Designing a minibinder against a bacterial cyclic nucleotide-binding domain

The binder covers a largely helical face of a bacterial cyclic nucleotide-binding domain-containing protein, where a stretch of leucines and other nonpolar side chains is bordered by charged ones. An 84-residue minibinder lays its third and fourth helices against it. All structures and binding effects here are computed estimates that only experiments could confirm.

Target: MNRLEMIGRFLSEGRNMMMNLDSECFCKRLKDELTFHFLRHKDIRTLSDFLGCRQVPAGEVLWKQGDACEYLAFIASGRVEVSKSTEFPGKNVIVGIYGAGSIVGELCLLKDQPRAVNVAALEATDLLILSKENFEQLMEQHPDVGARLLKGMLLTVSTRLDKAFERLTAVF

Starting binder: MKKKIKKEELEKLAKEFGFSEKEVKEFLKLKDELGDVSAERMFEIMVARAKEAFDKAKTSKEKRRYATILINIVYKVEEIVAKQ

Predicted structure:
Amino acid sequence: MNRLEMIGRFLSEGRNMMMNLDSECFCKRLKDELTFHFLRHKDIRTLSDFLGCRQVPAGEVLWKQGDACEYLAFIASGRVEVSKSTEFPGKNVIVGIYGAGSIVGELCLLKDQPRAVNVAALEATDLLILSKENFEQLMEQHPDVGARLLKGMLLTVSTRLDKAFERLTAVF
Amino acid sequence: MKKKIKKEELEKLAKEFGFSEKEVKEFLKLKDELGDVSAERMFEIMVARAKEAFDKAKTSKEKRRYATILINIVYKVEEIVAKQ
Repeated sequence: MNRLEMIGRFLSEGRNMMMNLDSECFCKRLKDELTFHFLRHKDIRTLSDFLGCRQVPAGEVLWKQGDACEYLAFIASGRVEVSKSTEFPGKNVIVGIYGAGSIVGELCLLKDQPRAVNVAALEATDLLILSKENFEQLMEQHPDVGARLLKGMLLTVSTRLDKAFERLTAVF
Repeated sequence: MKKKIKKEELEKLAKEFGFSEKEVKEFLKLKDELGDVSAERMFEIMVARAKEAFDKAKTSKEKRRYATILINIVYKVEEIVAKQ
């Protein structure tokens, strides 16, 4: 049984999850996530105590540039649009559209800064939420799990970087 | 980035990403050795350095620092692409 199947079974059968997690949301979404690549089966059970689940409809604004930064989100299904304000008031530039397997708001966990971008759901979207407080507790109580999660997050973010570099080289 | 990066630009970016003064000086020395290099090439070098430093880091604080640097680079590249 591979790691993703193990996550799915654990989440669907482990209905006594400690956080505000919906077992359906958790189970279906985690088995497809690349971000958890470096986590062992035991680590995933540990991590699940620190995650929440959130479902948002199409069009819902998750946050705006300048908002307080309290959590990051793993996208389990659906798509979000990321945009940034321009020098022209009222005109935003679309930075990217990110679907299942991606993360948004990761800087929130790493430095104490306001949100750098606007994020809104383009369609019905299921999210796994990691609050700043829960991340700090994870790093304190299970630093090996936290380090592996960070490495998985960087793998996911690095994939975004590779695609961005391809666009730069294609602009001729 | 097809255009060549200037030393002043590289210094500003490396500091903005969160590299230390020592690391910034190492990038500037490398730029001098390489001569005319693209911004893309220097971004790739900075990413590789930060990834290596993340793997070698022995404390949670240093791992988080290099993770932040990597994400700052990603956001900057995405911003540049979006403005094209």

Mutations are always in the binder, and residues numbered above 84 always belong to the target. Each round modifies, and is compared with, the best design so far.

Round 1. What is the binding outcome of K51M with T59S? Prediction: a large improvement, and both carry forward. On helix 3, K51 only grazes the target's S158, whereas M51 rests against L154 and L155. Loop position 59 makes no lasting contact either way. A nonpolar side chain meeting leucines is the likely benefit, though the mutations are not tested separately.

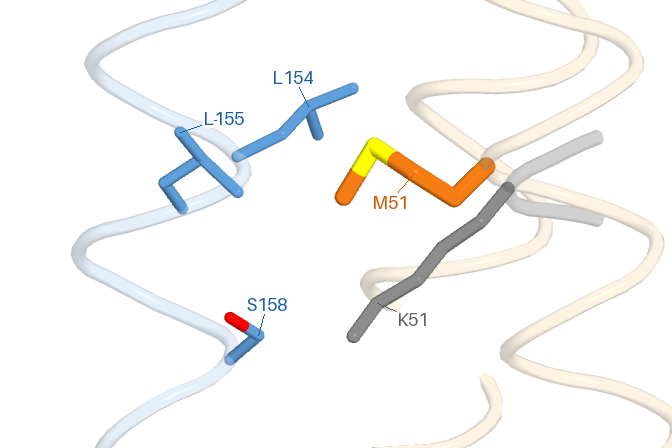
K51M near L154, L155 and S158, with the old side chain gray, the new one orange and target residues blue. Only one of the repeated predictions is pictured each time, with dashes for its possible hydrogen bonds; the text goes by what most predictions agree on, which may be fewer bonds.

Round 2. Is the E40K, R64H variant the better binder? Prediction: no, far worse. Beforehand, E40 on helix 3 touches F165, while R64 on helix 4 lies against L110 and M139 and forms a salt bridge with E136. The variant cannot be placed reliably. Shorter, mostly uncharged histidine may fail to replace that bridge, but the charge reversal at 40 could also matter.

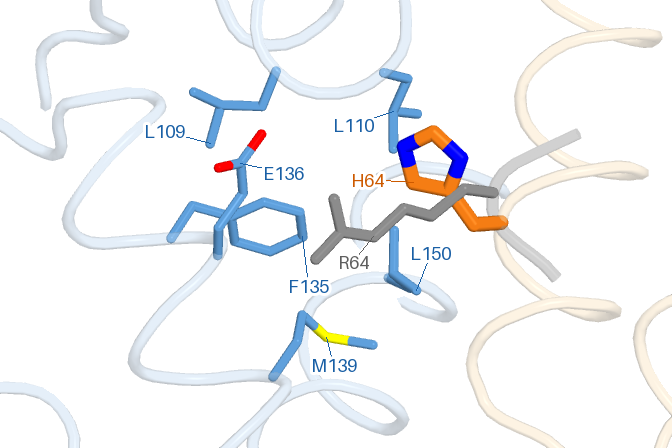
R64H with the target's L110, E136 and M139.

Round 3. Does R64L with V77G impair binding? Prediction: yes, severely. Leucine cannot pair with E136, and glycine removes the helix 4 side chain that meets L161, A164 and F165. With no trustworthy model of the complex, this round cannot separate the effects.

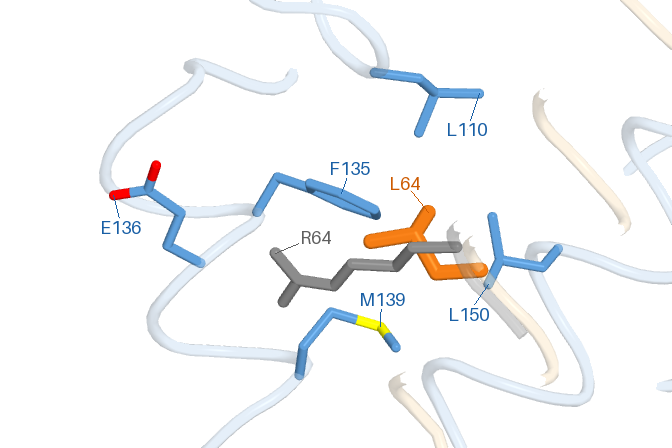
R64L with the target's L110, E136 and M139.

Round 4. What does Q84M do to binding? Prediction: a large reduction. The binder's terminal glutamine touches L168; methionine keeps that contact and reaches V171 and F172. Elsewhere, I71 gains V157 and M51 loses L154. These contacts do not clearly explain the drop, and extra nonpolar contact is evidently no guarantee.

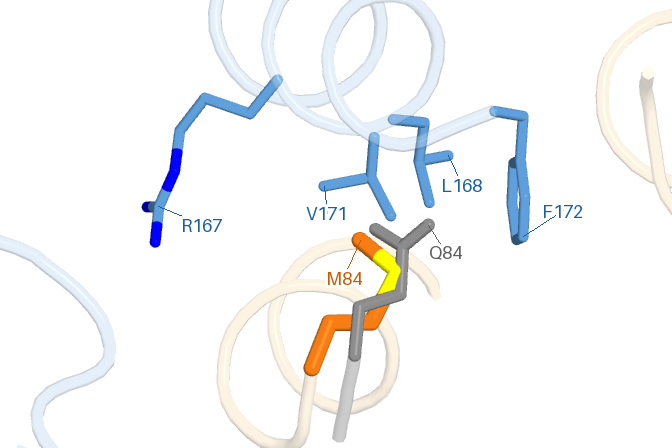
Q84M with the target's L168, V171 and F172.

Round 5. Does T68S with Q84F make a better binder? Prediction: no, a worse one. On helix 4, serine keeps threonine's contact with K111 and adds L110. Terminal phenylalanine trades L168 for V171. As with methionine, a nonpolar terminus may be unhelpful, but serine's share is unknown.

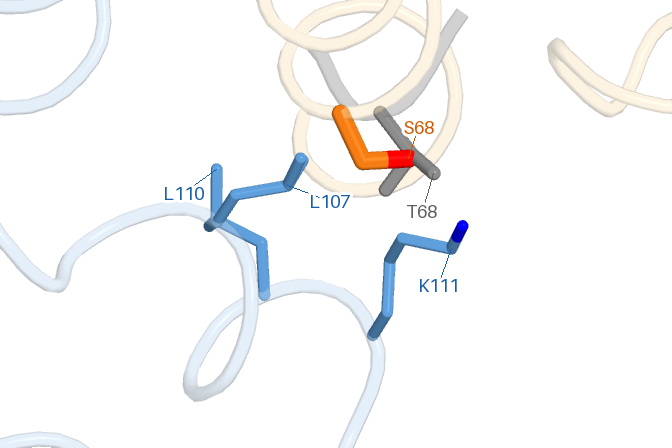
T68S with the target's L107, L110 and K111.

Round 6. Does E40Y weaken binding? Prediction: yes, greatly. Tyrosine touches F165 just as glutamate does, while M51 loses L154. The acidic side chain may matter, since lysine here also accompanies a drop, but the contacts show no charged partner for it.

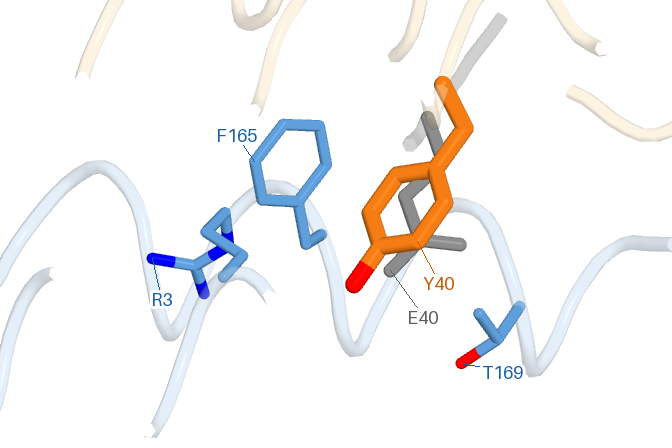
E40Y with the target's R3, F165 and T169.

Round 7. What is the outcome of N72E with V74A? Prediction: reduced binding. On helix 4, N72 only brushes L107 and K111; glutamate contacts both and forms a salt bridge with K111. Alanine keeps valine's contact with L161 but loses V157. M51 also loses L154, and R64 trades M139 for a hydrogen bond to L110's backbone. Thinner nonpolar packing may outweigh the new polar contacts.

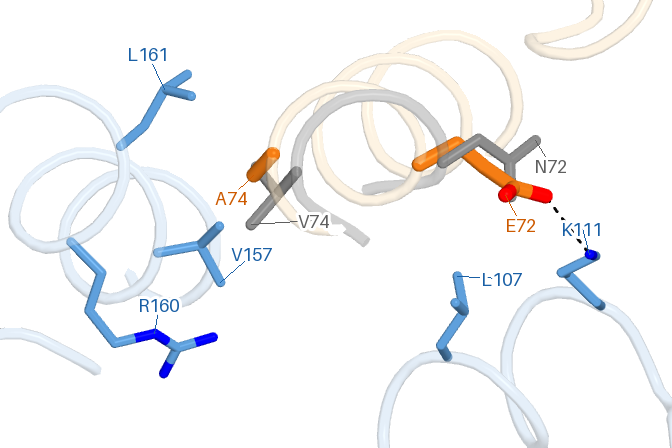
V74A and N72E with the target's L107, K111, V157 and L161.

Round 8. Is the E40Y, F54Y variant the better binder? Prediction: no, much worse, with no dependable bound arrangement. F54 on helix 3 nestles against L150, K151 and L154, where an added hydroxyl could be costly to bury. Yet E40Y is already unfavorable alone, so F54Y's effect remains open.

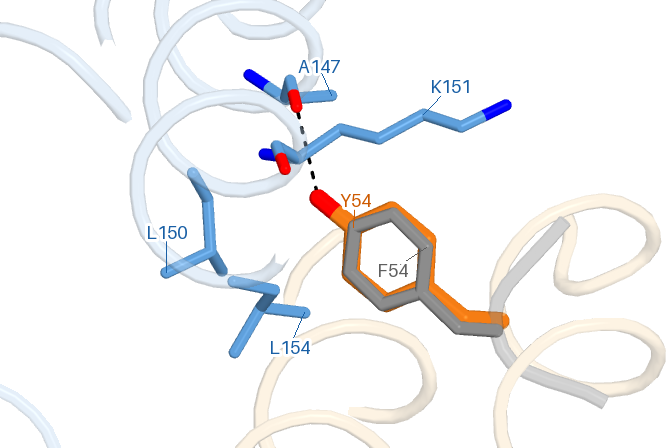
F54Y with the target's L150, K151 and L154.

Round 9. Does Y75F impair binding? Prediction: yes, sharply. Y75 on helix 4 touches L107 and E106, hydrogen bonding to the latter. Phenylalanine lacks the hydroxyl and contacts L107 and K111 instead. Helix 4 gains contacts with L110, but M51 loses L154 and the binder's E79 loses its salt bridge with the target's K84. This site may prefer a side chain with a polar tip.

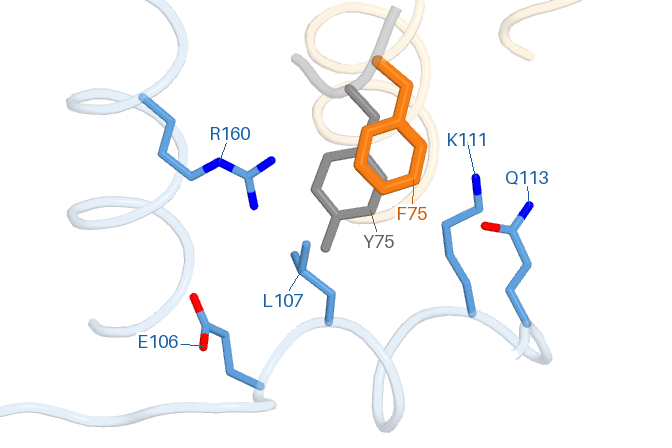
Y75F with the target's E106, L107 and K111.

Round 10. How does binding respond to M51I with E78M? Prediction: a large reduction, leaving the binder's position uncertain. Branched isoleucine may fit L154 and L155 less well than flexible methionine. On helix 4, M78 cannot reproduce glutamate's salt bridge with R160. Either could be responsible.

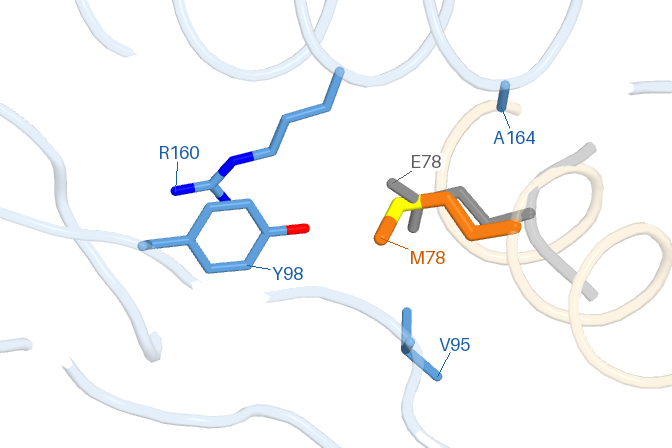
E78M with the target's V95, Y98 and R160.

Round 11. Does V77G alone make a better binder? Prediction: yes, far better, and it is kept. Valine presses against L161, A164 and F165, while glycine only skims L161 and F165. The binder's V81 trades R167 for F165, and E44 leaves F165 to sit near the similarly charged D162. Removing bulk may let the helix settle more comfortably, despite glycine's usual cost to helices. This also points to R64L as the likelier problem in round 3.

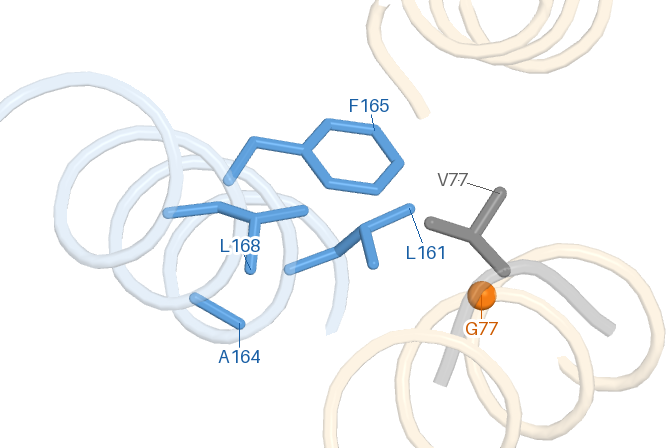
V77G with the target's L161, A164 and F165.

Round 12. Does F54S with E78D impair binding? Prediction: yes, heavily, and no convincing complex emerges. Serine removes the ring that meets L150, K151 and L154. Aspartate keeps the charge but may be too short for E78's salt bridge with R160 and hydrogen bond to Y98. Neither effect is isolated.

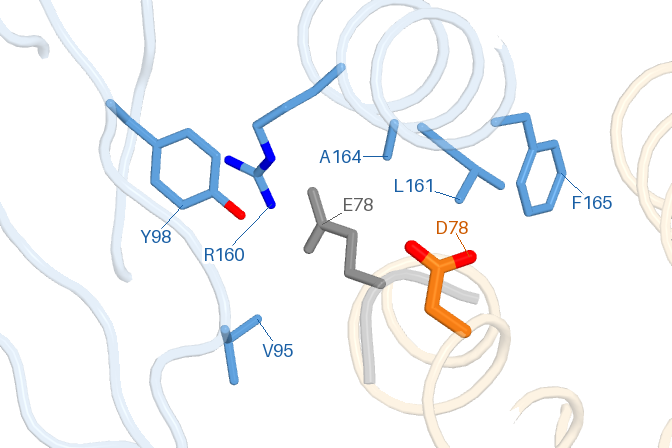
E78D, with the variant overlaid on the earlier design's pose, near the target's Y98 and R160.

Round 13. What is the binding outcome of E44W with V74E? Prediction: a large reduction, with no reliable placement. Tryptophan removes the like-charge pairing with D162 but adds considerable bulk. Glutamate puts a charge where valine meets V157 and L161, a plausible but unproven cause.

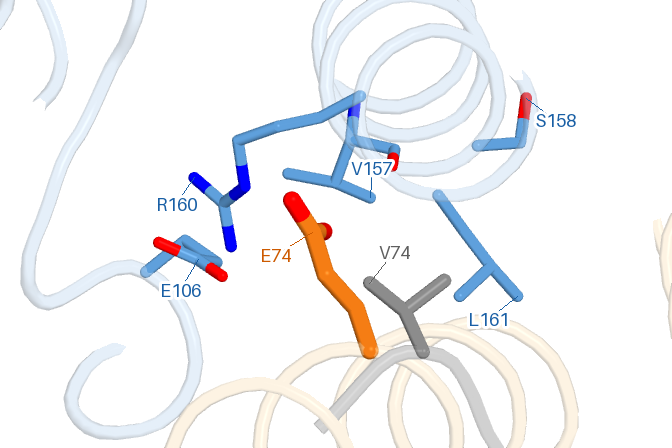
V74E, with the variant overlaid on the earlier design's pose, near the target's V157 and L161.

Round 14. Is the S60M, N72Q variant the better binder? Prediction: yes, better, and both carry forward. On helix 4, S60 scarcely reaches M139, whereas methionine spreads across M139, P143, G146 and A147. N72 grazes L107, whereas glutamine contacts L107 and K111 and hydrogen bonds to the lysine. Longer reach plausibly helps at both sites, though neither can take sole credit.

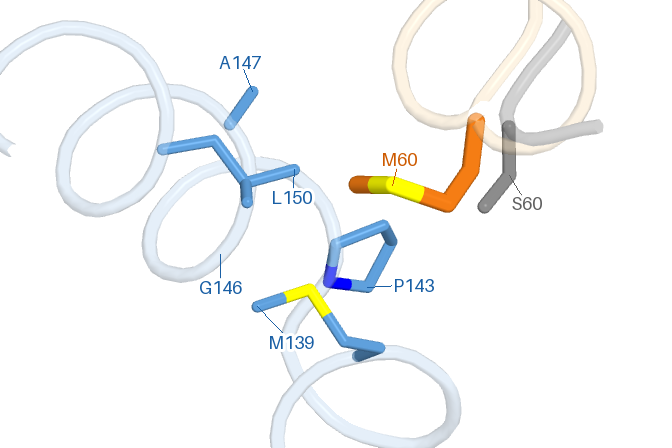
S60M with the target's M139, P143, G146 and A147.

Round 15. Does I71V impair binding? Prediction: no, binding stays about the same, and I71 remains. In the middle of helix 4, valine keeps isoleucine's contacts with E106, L107 and V157 but loses L154. That leucine is also covered by other binder residues, which may explain the tolerance.

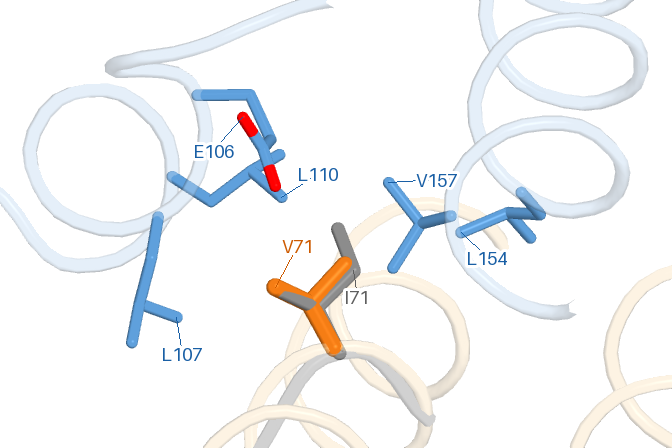
I71V with the target's E106, L107, L154 and V157.

Round 16. What does V74I do to binding? Prediction: a reduction. Isoleucine keeps V157 and L161 and adds S158, while neighboring Y75 gains packing against E106 and V157. The contacts show no obvious defect, but the space may fit valine too closely to welcome anything larger.

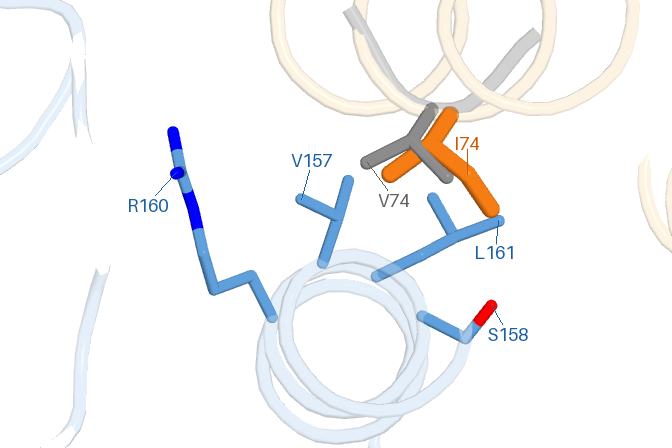
V74I with the target's V157, S158 and L161.

Round 17. Does F43Y with Y75R make a better binder? Prediction: no, a comparable one, so neither is kept. Either ring at 43, on helix 3, touches F165. Arginine retains L107 but loses tyrosine's contact with R160 and hydrogen bond to E106. That bond therefore seems dispensable here. Arginine's polar tip may suit the site better than phenylalanine does, unless F43Y is compensating.

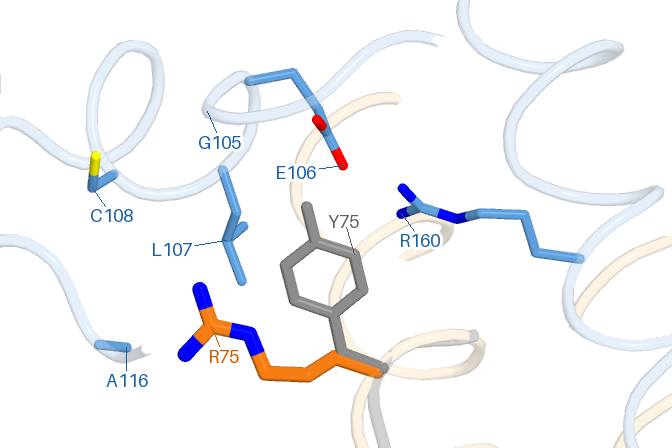
Y75R with the target's E106, L107 and R160.

Round 18. Does V74Y with Q84I impair binding? Prediction: yes, severely. Tyrosine still meets V157 and L161, but M51 loses K151 and L155, suggesting that the bulky ring shifts the binder. Terminal isoleucine gives up L168 and only grazes V171. Either mutation could contribute.

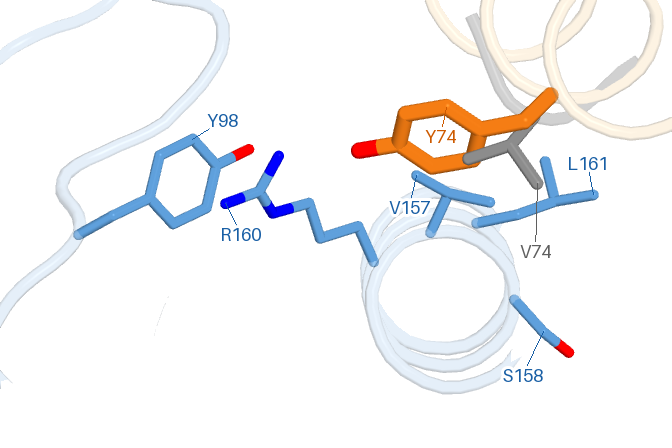
V74Y with the target's V157, R160 and L161.

The best design overall comes from round 14. It carries K51M, T59S, S60M, N72Q and V77G, has a confidently modelled interface and is predicted to bind far better than the start.

Final binder: MKKKIKKEELEKLAKEFGFSEKEVKEFLKLKDELGDVSAERMFEIMVARAMEAFDKAKSMKEKRRYATILIQIVYKGEEIVAKQ

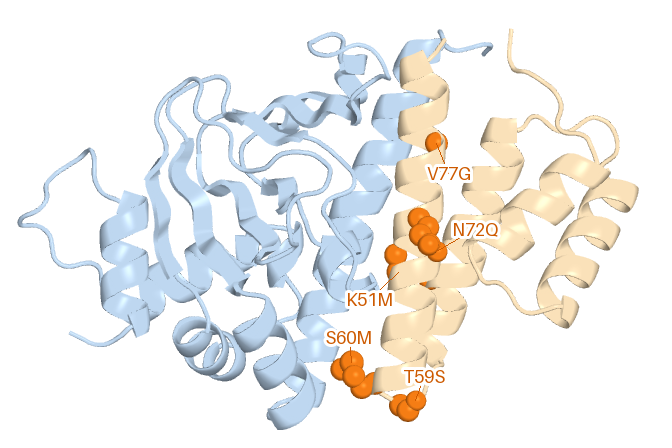
The final complex, with the target pale blue, the binder pale orange and side chains that differ from the start as orange spheres.

What does this target want? The predictions favor a nonpolar center, with the binder's M51 and F54 against the leucines around L154, isoleucine or valine at 71, and M60 reaching toward M139. Size matters near L161: valine fares best at 74, and glycine beats valine at 77.

Around that center, they favor long polar side chains: R64 for E136, Q72 for K111, E78 for R160 and Y98, and tyrosine or possibly arginine at 75. Much of this evidence comes from paired mutations, so individual roles remain inferences.

The clearest things to avoid are tyrosine at 40, phenylalanine at 75, methionine at the binder's terminus and extra bulk at 74. More tentatively, the predictions discourage putting a charge at 74 or giving up the salt bridges at 64 and 78.